# A nanobody against the ribonuclease P protein of Buchnera aphidicola

The surface this nanobody covers on the ribonuclease P protein component of Buchnera aphidicola runs from a helix bearing F21 and F25, along a strand from F29 to I33, to another helix bearing R110 and K118. Beside it lies the stretch from S53 to N58.

Target sequence: MNKICLFFFTEEFRLSKAVHFNFVFTKPFRVKISEIILLGRYNSLKNSRIGISISKKNIKYAHERNRLKRVIRETFRVSKCRMIGIDFIIIVTKNAVKINSSIFREKLNRLWLNVFKKKIFYQ

Starting nanobody: QVQLVESGGGLVQAGGSLRLSCAASGRTSSIVIMGWFRQAPGKEREFVAAIIWSGGNTYYADSVKGRFTISRDNAKNTVYLQMNSLKPEDTAVYYCAAILVDDDDDSVSDGDTYWGQGTQVTVSS

Numbering is sequential along each chain, with no antibody scheme. Every structure and binding effect here is computed, and none is measured. Each variant is built on, and compared with, the best design so far: the incumbent.

## Around the target's F25 and S53

How would I52->V/G111->S change the binder's engagement with the target? It leaves predicted engagement about the same. In CDR2, the smaller valine still rests on target I91. In CDR3, serine keeps the backbone pairing with target P28, adds a hydrogen bond to that backbone and touches R30. These additions bring no net gain, and the starting design stays.

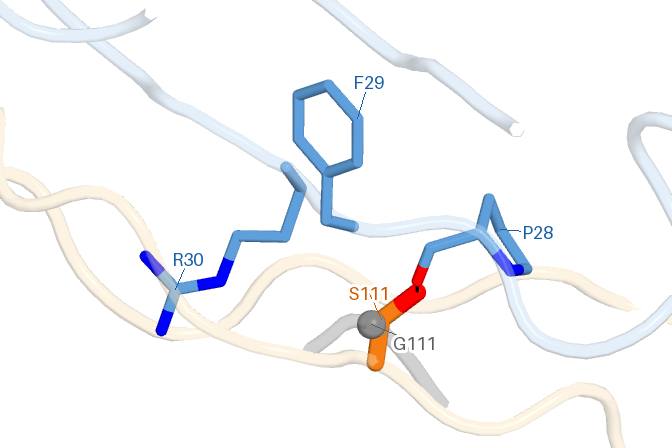
G111->S beside target P28, F29 and R30, with the old side chain gray, the new one orange and target residues blue. Each close-up shows one of several predicted models, with close polar atoms joined by dashes; some don't hold up in repeat predictions, and the text doesn't count them.

Is the binder worse after G55->D/D102->T? Yes, it is predicted to bind worse. The CDR2 aspartate hydrogen-bonds to target S53 and lies against S55, where glycine only grazed the surface, while the CDR3 threonine just brushes R30. However, binder S54 loses its bond to target N58, and binder N57 comes off target S55. Replacing glycine may disturb the loop, though either swap could be responsible.

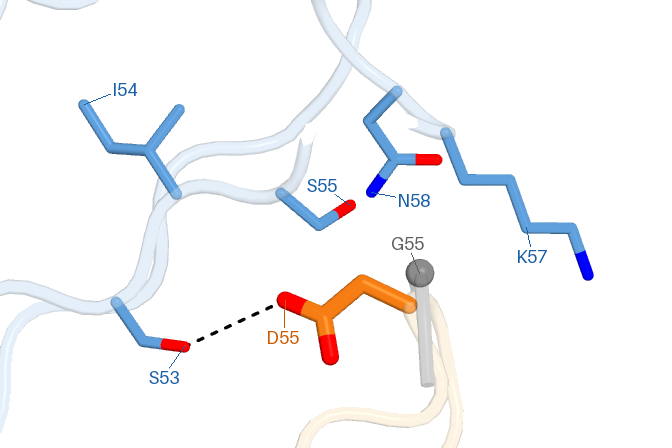
G55->D with target S53, S55, K57 and N58.

How does I33->L affect the thermodynamic favourability of binding? It is essentially unaffected in the model. This CDR1 isoleucine touches target F25, L39 and I91, whereas leucine keeps only F25. The contacts do not explain why that loss costs so little, and the incumbent stands.

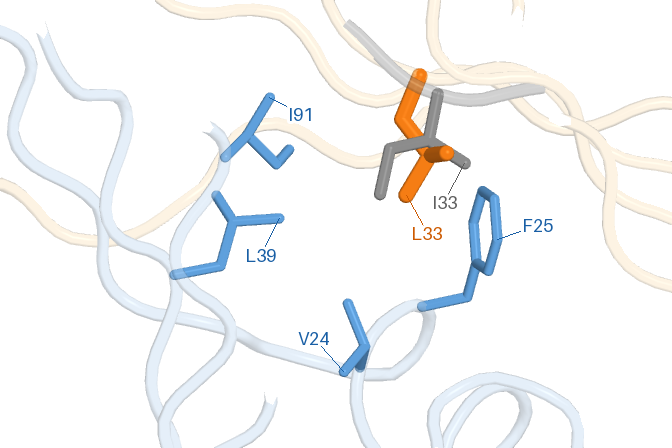
I33->L among target V24, F25, L39 and I91.

Does the T113->N variant retain less affinity than the incumbent? No, it is predicted to hold more. Threonine, at the end of CDR3, leans on target F25 and hydrogen-bonds to its backbone. Asparagine bonds to the backbones of F25 and T26 and to R30, while binder G111 switches from target P28 to R30. An amide both donates and accepts hydrogen bonds, which plausibly suits this exposed backbone. N113 is carried forward.

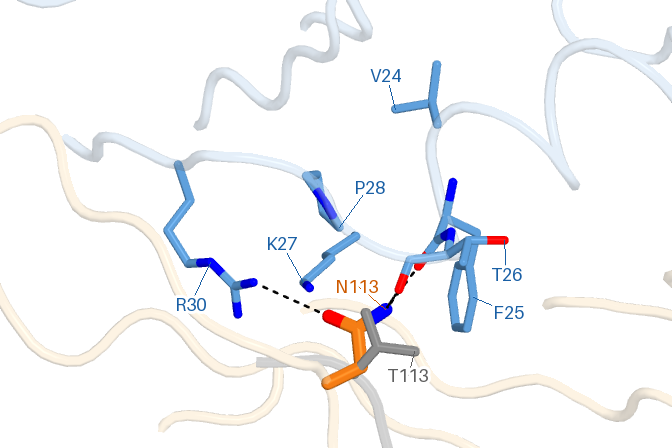
T113->N near target F25, T26, P28 and R30.

How would N57->S change the interaction? The model says it would weaken it. The CDR2 asparagine hydrogen-bonds to target S53 and rests on S55. Serine loses the bond and hardly reaches S55, so it is probably too short for this gap.

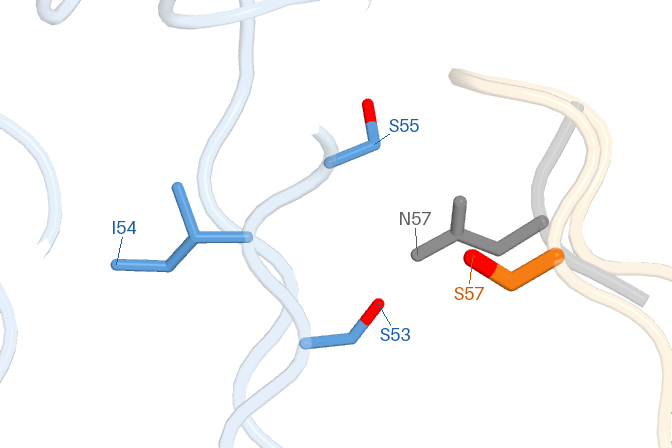
N57->S facing target S53, I54 and S55.

## CDR3 along the target's strand and helix

What does I99->L do to engagement? It leaves it roughly unchanged in the prediction. Leucine keeps isoleucine's contacts with target F25 and L39 and adds P28, while binder N113 loses its bond to R30. Either hydrophobic shape seems to fit, and I99 stays.

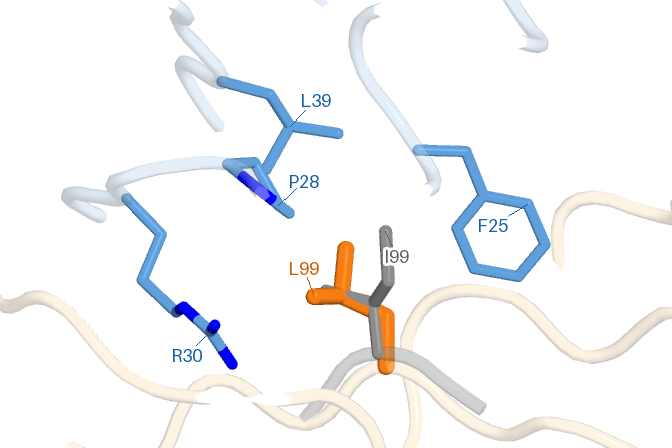
I99->L with target F25, P28, R30 and L39.

Does S109->T make a worse binder than the incumbent? No, it is expected to bind about the same. Both residues pair with target R30 backbone to backbone, which an extra methyl group need not disturb. Serine remains.

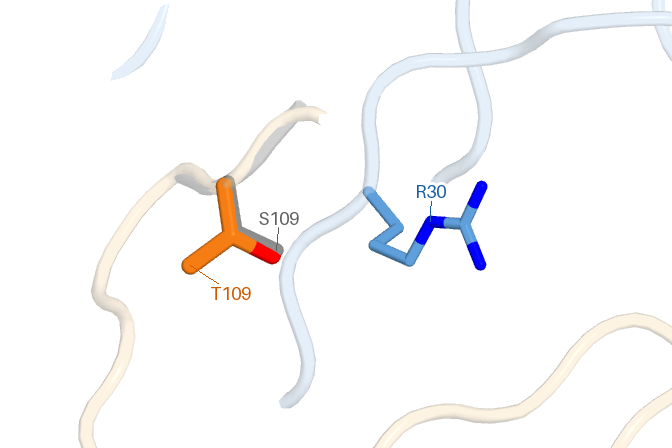
S109->T beside target R30.

How is the favourability of binding affected by V108->W/N113->E? It goes down sharply in the model. Tryptophan keeps valine's contacts with target F29, V115 and K118, but trades V31 for K119. Glutamate shifts to target K27 and gives up the bonds to F25, T26 and R30, perhaps because a carboxylate cannot donate to backbone carbonyls. Binder D106 also loses its backbone pairing with target K32, and binder D110 its salt bridge to K119. This variant cannot divide the blame between the swaps.

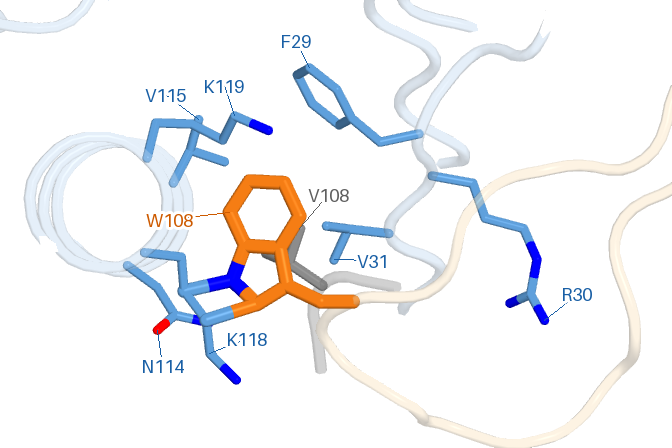
V108->W with target F29, V31, V115, K118 and K119.

Does the D106->Y/S107->R variant retain less affinity? No, its predicted affinity is higher. Aspartate forms a salt bridge with target R110, a hydrogen bond with N114 and the backbone pairing with K32. Tyrosine instead lies against target I33, R110 and L111, and bonds to N114 through its backbone. Position 107 only skims R30 and V31, before and after. Covering nonpolar surface may be worth more here than an exposed salt bridge, although the swaps arrive together. Both enter the incumbent.

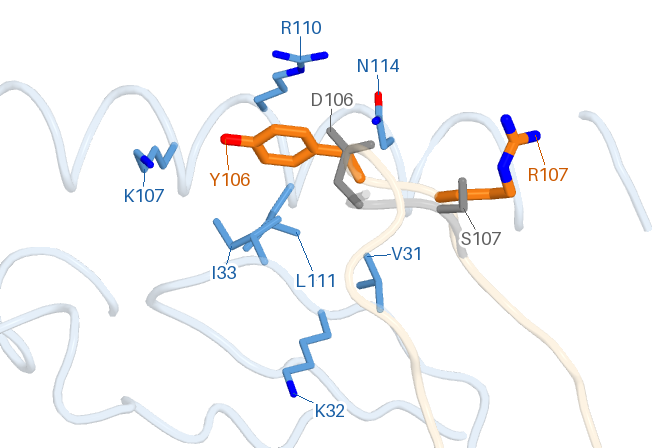
D106->Y/S107->R with target V31, I33, R110, L111 and N114.

How would Y106->P change the interaction? It would greatly weaken it, according to the model. The packing on target I33, R110 and L111 and the bond to N114 give way to glancing contacts. Proline has neither the aromatic ring nor a backbone NH, and it constrains the loop, so both side chain and backbone may contribute to the loss.

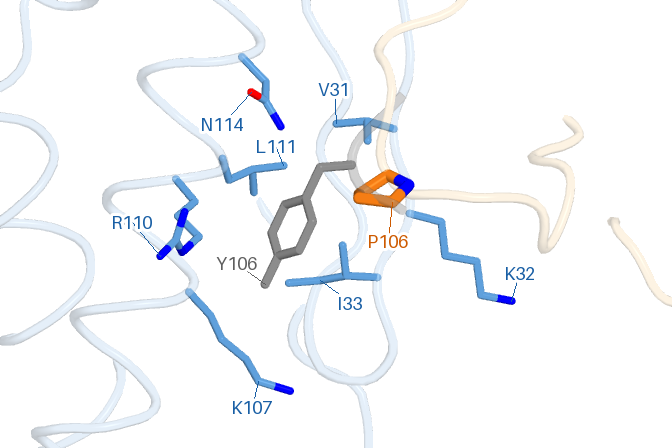
Y106->P near target K32, I33, R110, L111 and N114.

How would V108->W alone change engagement? It weakens predicted engagement. Tryptophan keeps target F29, V115 and K118 and reaches F88, but again loses V31. The broad indole may be unable to settle where valine sits, between strand and helix.

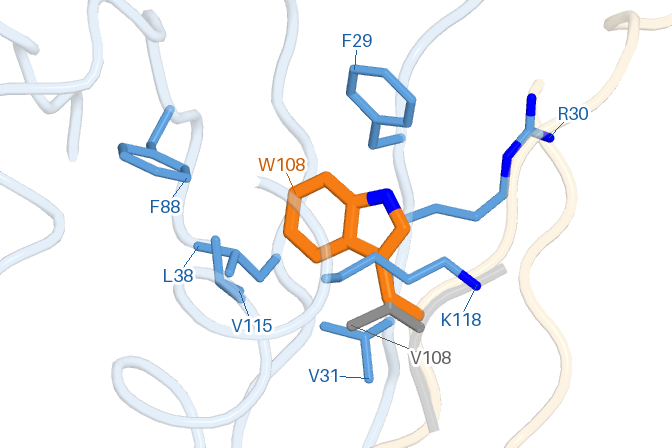
V108->W with target F29, V31, F88, V115 and K118.

Is the binder worse after D102->T/Y106->D? Yes, the model has it binding worse. Position 102 loses only a faint touch on target K32. Aspartate at 106 pairs with the K32 backbone but gives up the packing on I33, R110 and L111. R107 is still present, which suggests that tyrosine supplied the earlier gain, though the swap at 102 clouds the comparison.

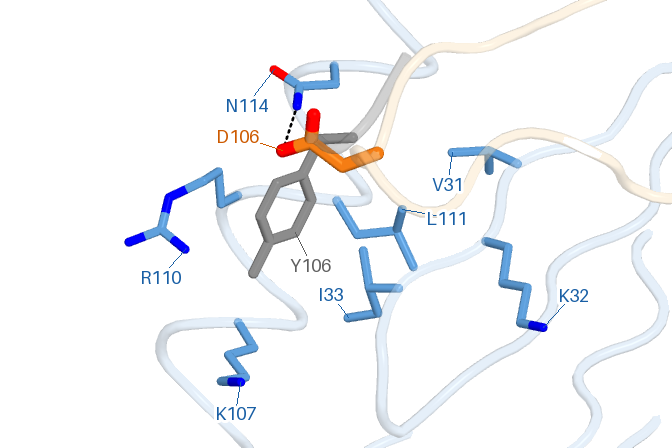
Y106->D with target K32, I33, R110 and L111.

## CDR2 and CDR3 on either side of the site

What happens to the favourability of binding with N57->Q/D102->R? Computed favourability goes down. Glutamine reproduces asparagine's contacts with target S53 and S55, and arginine, like aspartate, only grazes K32. Binder F47 and A50 slip off target F25. The swapped residues' own contacts do not explain the result, although a positive charge near K32 or a longer, more flexible amide could each carry a cost.

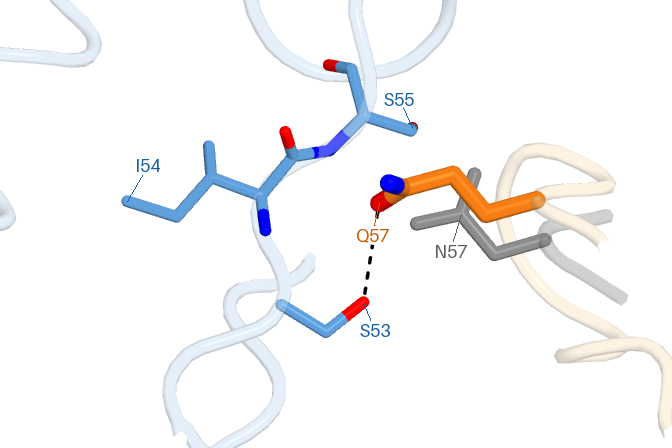
N57->Q facing target S53, I54 and S55.

Does the V108->Y/S109->I variant retain less affinity than the incumbent? No, it is expected to hold more. Tyrosine keeps valine's contacts with target F29, V31, V115 and K118, adds K119, and hydrogen-bonds to N114 and the V115 backbone. Isoleucine keeps the backbone pairing with R30 and packs against that residue too. Nearby, binder D103 and D105 engage target K32. Unlike tryptophan, tyrosine holds on to V31 and offers a hydroxyl, which may explain the fit, but the credit belongs to the pair. Both are carried forward.

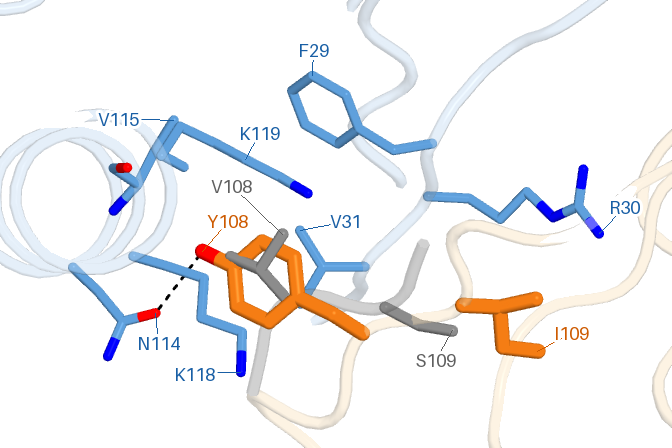
V108->Y/S109->I with target F29, R30, V31, N114, V115 and K119.

How would Y106->D/Y108->V change the interaction? It would weaken it greatly in the prediction. Aspartate recovers the salt bridge to target R110 but abandons I33 and L111. Valine loses K119 and the hydrogen bonds to the helix, and binder D103 and D105 let go of K32. R107 and I109 remain, so the tyrosines together appear to do much of the work.

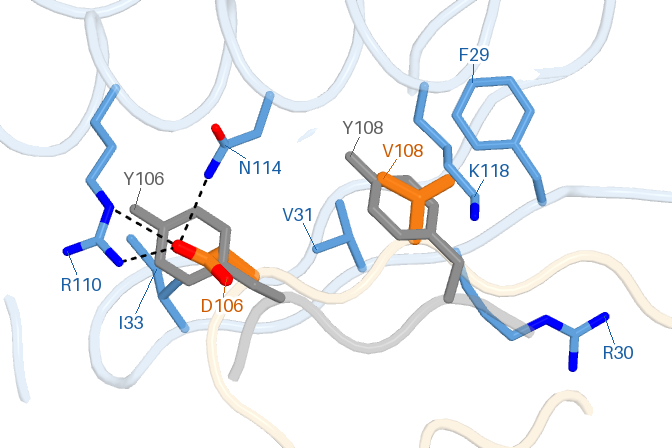
Y106->D/Y108->V with target F29, V31, I33, R110, N114 and K118.

How would Y59->N/D103->S change engagement? Modelled engagement stays about the same. In CDR2, asparagine still touches target F21 but loses F25 and the bond to S53. Serine at 103 keeps the hydrogen bond to K32, which uses the binder's backbone. The contacts do not show why losing the ring is tolerated, and the incumbent stays.

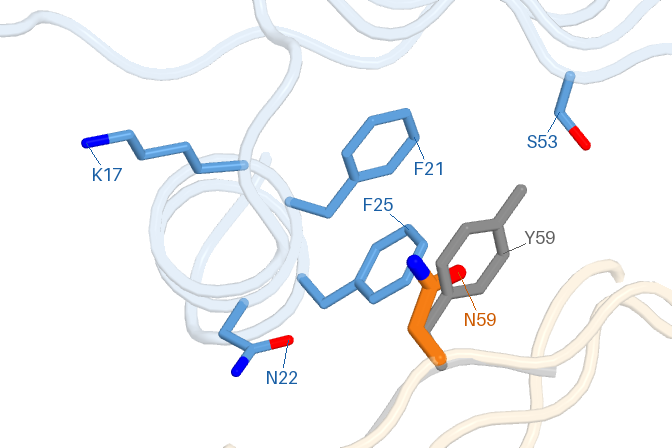
Y59->N near target F21, F25 and S53.

## The whole interface

The best design carries D106->Y/S107->R/V108->Y/S109->I/T113->N, all in CDR3. It is predicted to bind far better than the start, with a confidently modelled interface.

Final nanobody: QVQLVESGGGLVQAGGSLRLSCAASGRTSSIVIMGWFRQAPGKEREFVAAIIWSGGNTYYADSVKGRFTISRDNAKNTVYLQMNSLKPEDTAVYYCAAILVDDDDYRYIDGDNYWGQGTQVTVSS

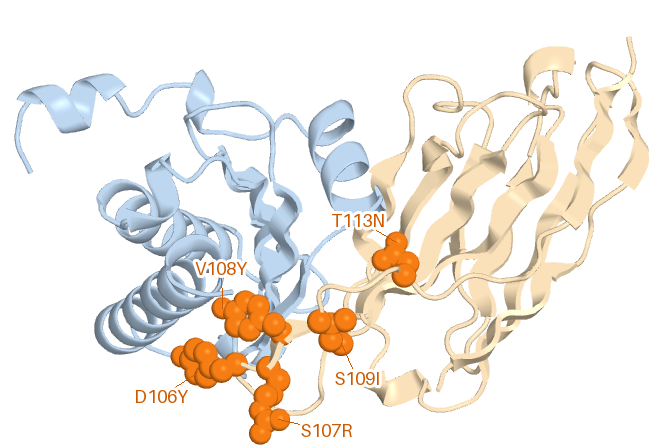
The final complex, target pale blue and binder pale orange, with side chains that differ from the start as orange spheres.

What does this target want from a binder? The predictions favor a CDR3 that pairs its backbone with target R30 and K32 and sets tyrosines between that strand and the neighbouring helix. Binder Y106 covers target I33, R110 and L111, while binder Y108 covers F29, V31 and V115 and bonds to the helix. They also favor asparagine at 113, against the target's F25 and T26 backbone, and at 57, facing S53.

Hydrophobic binder residues I33, F47, A50 and I99 surround target F25, and leucine serves about as well at 33 or 99. Binder D105 and D110 meet target K32 and K119. Positions 52, 59, 103, 109 and 111 tolerate the swaps tried.

The predictions argue against proline at 106, tryptophan at 108 and serine at 57. Aspartate at 55 or 106, glutamine at 57, glutamate at 113 and replacements for D102 also warrant caution, though each was swapped in only alongside another change.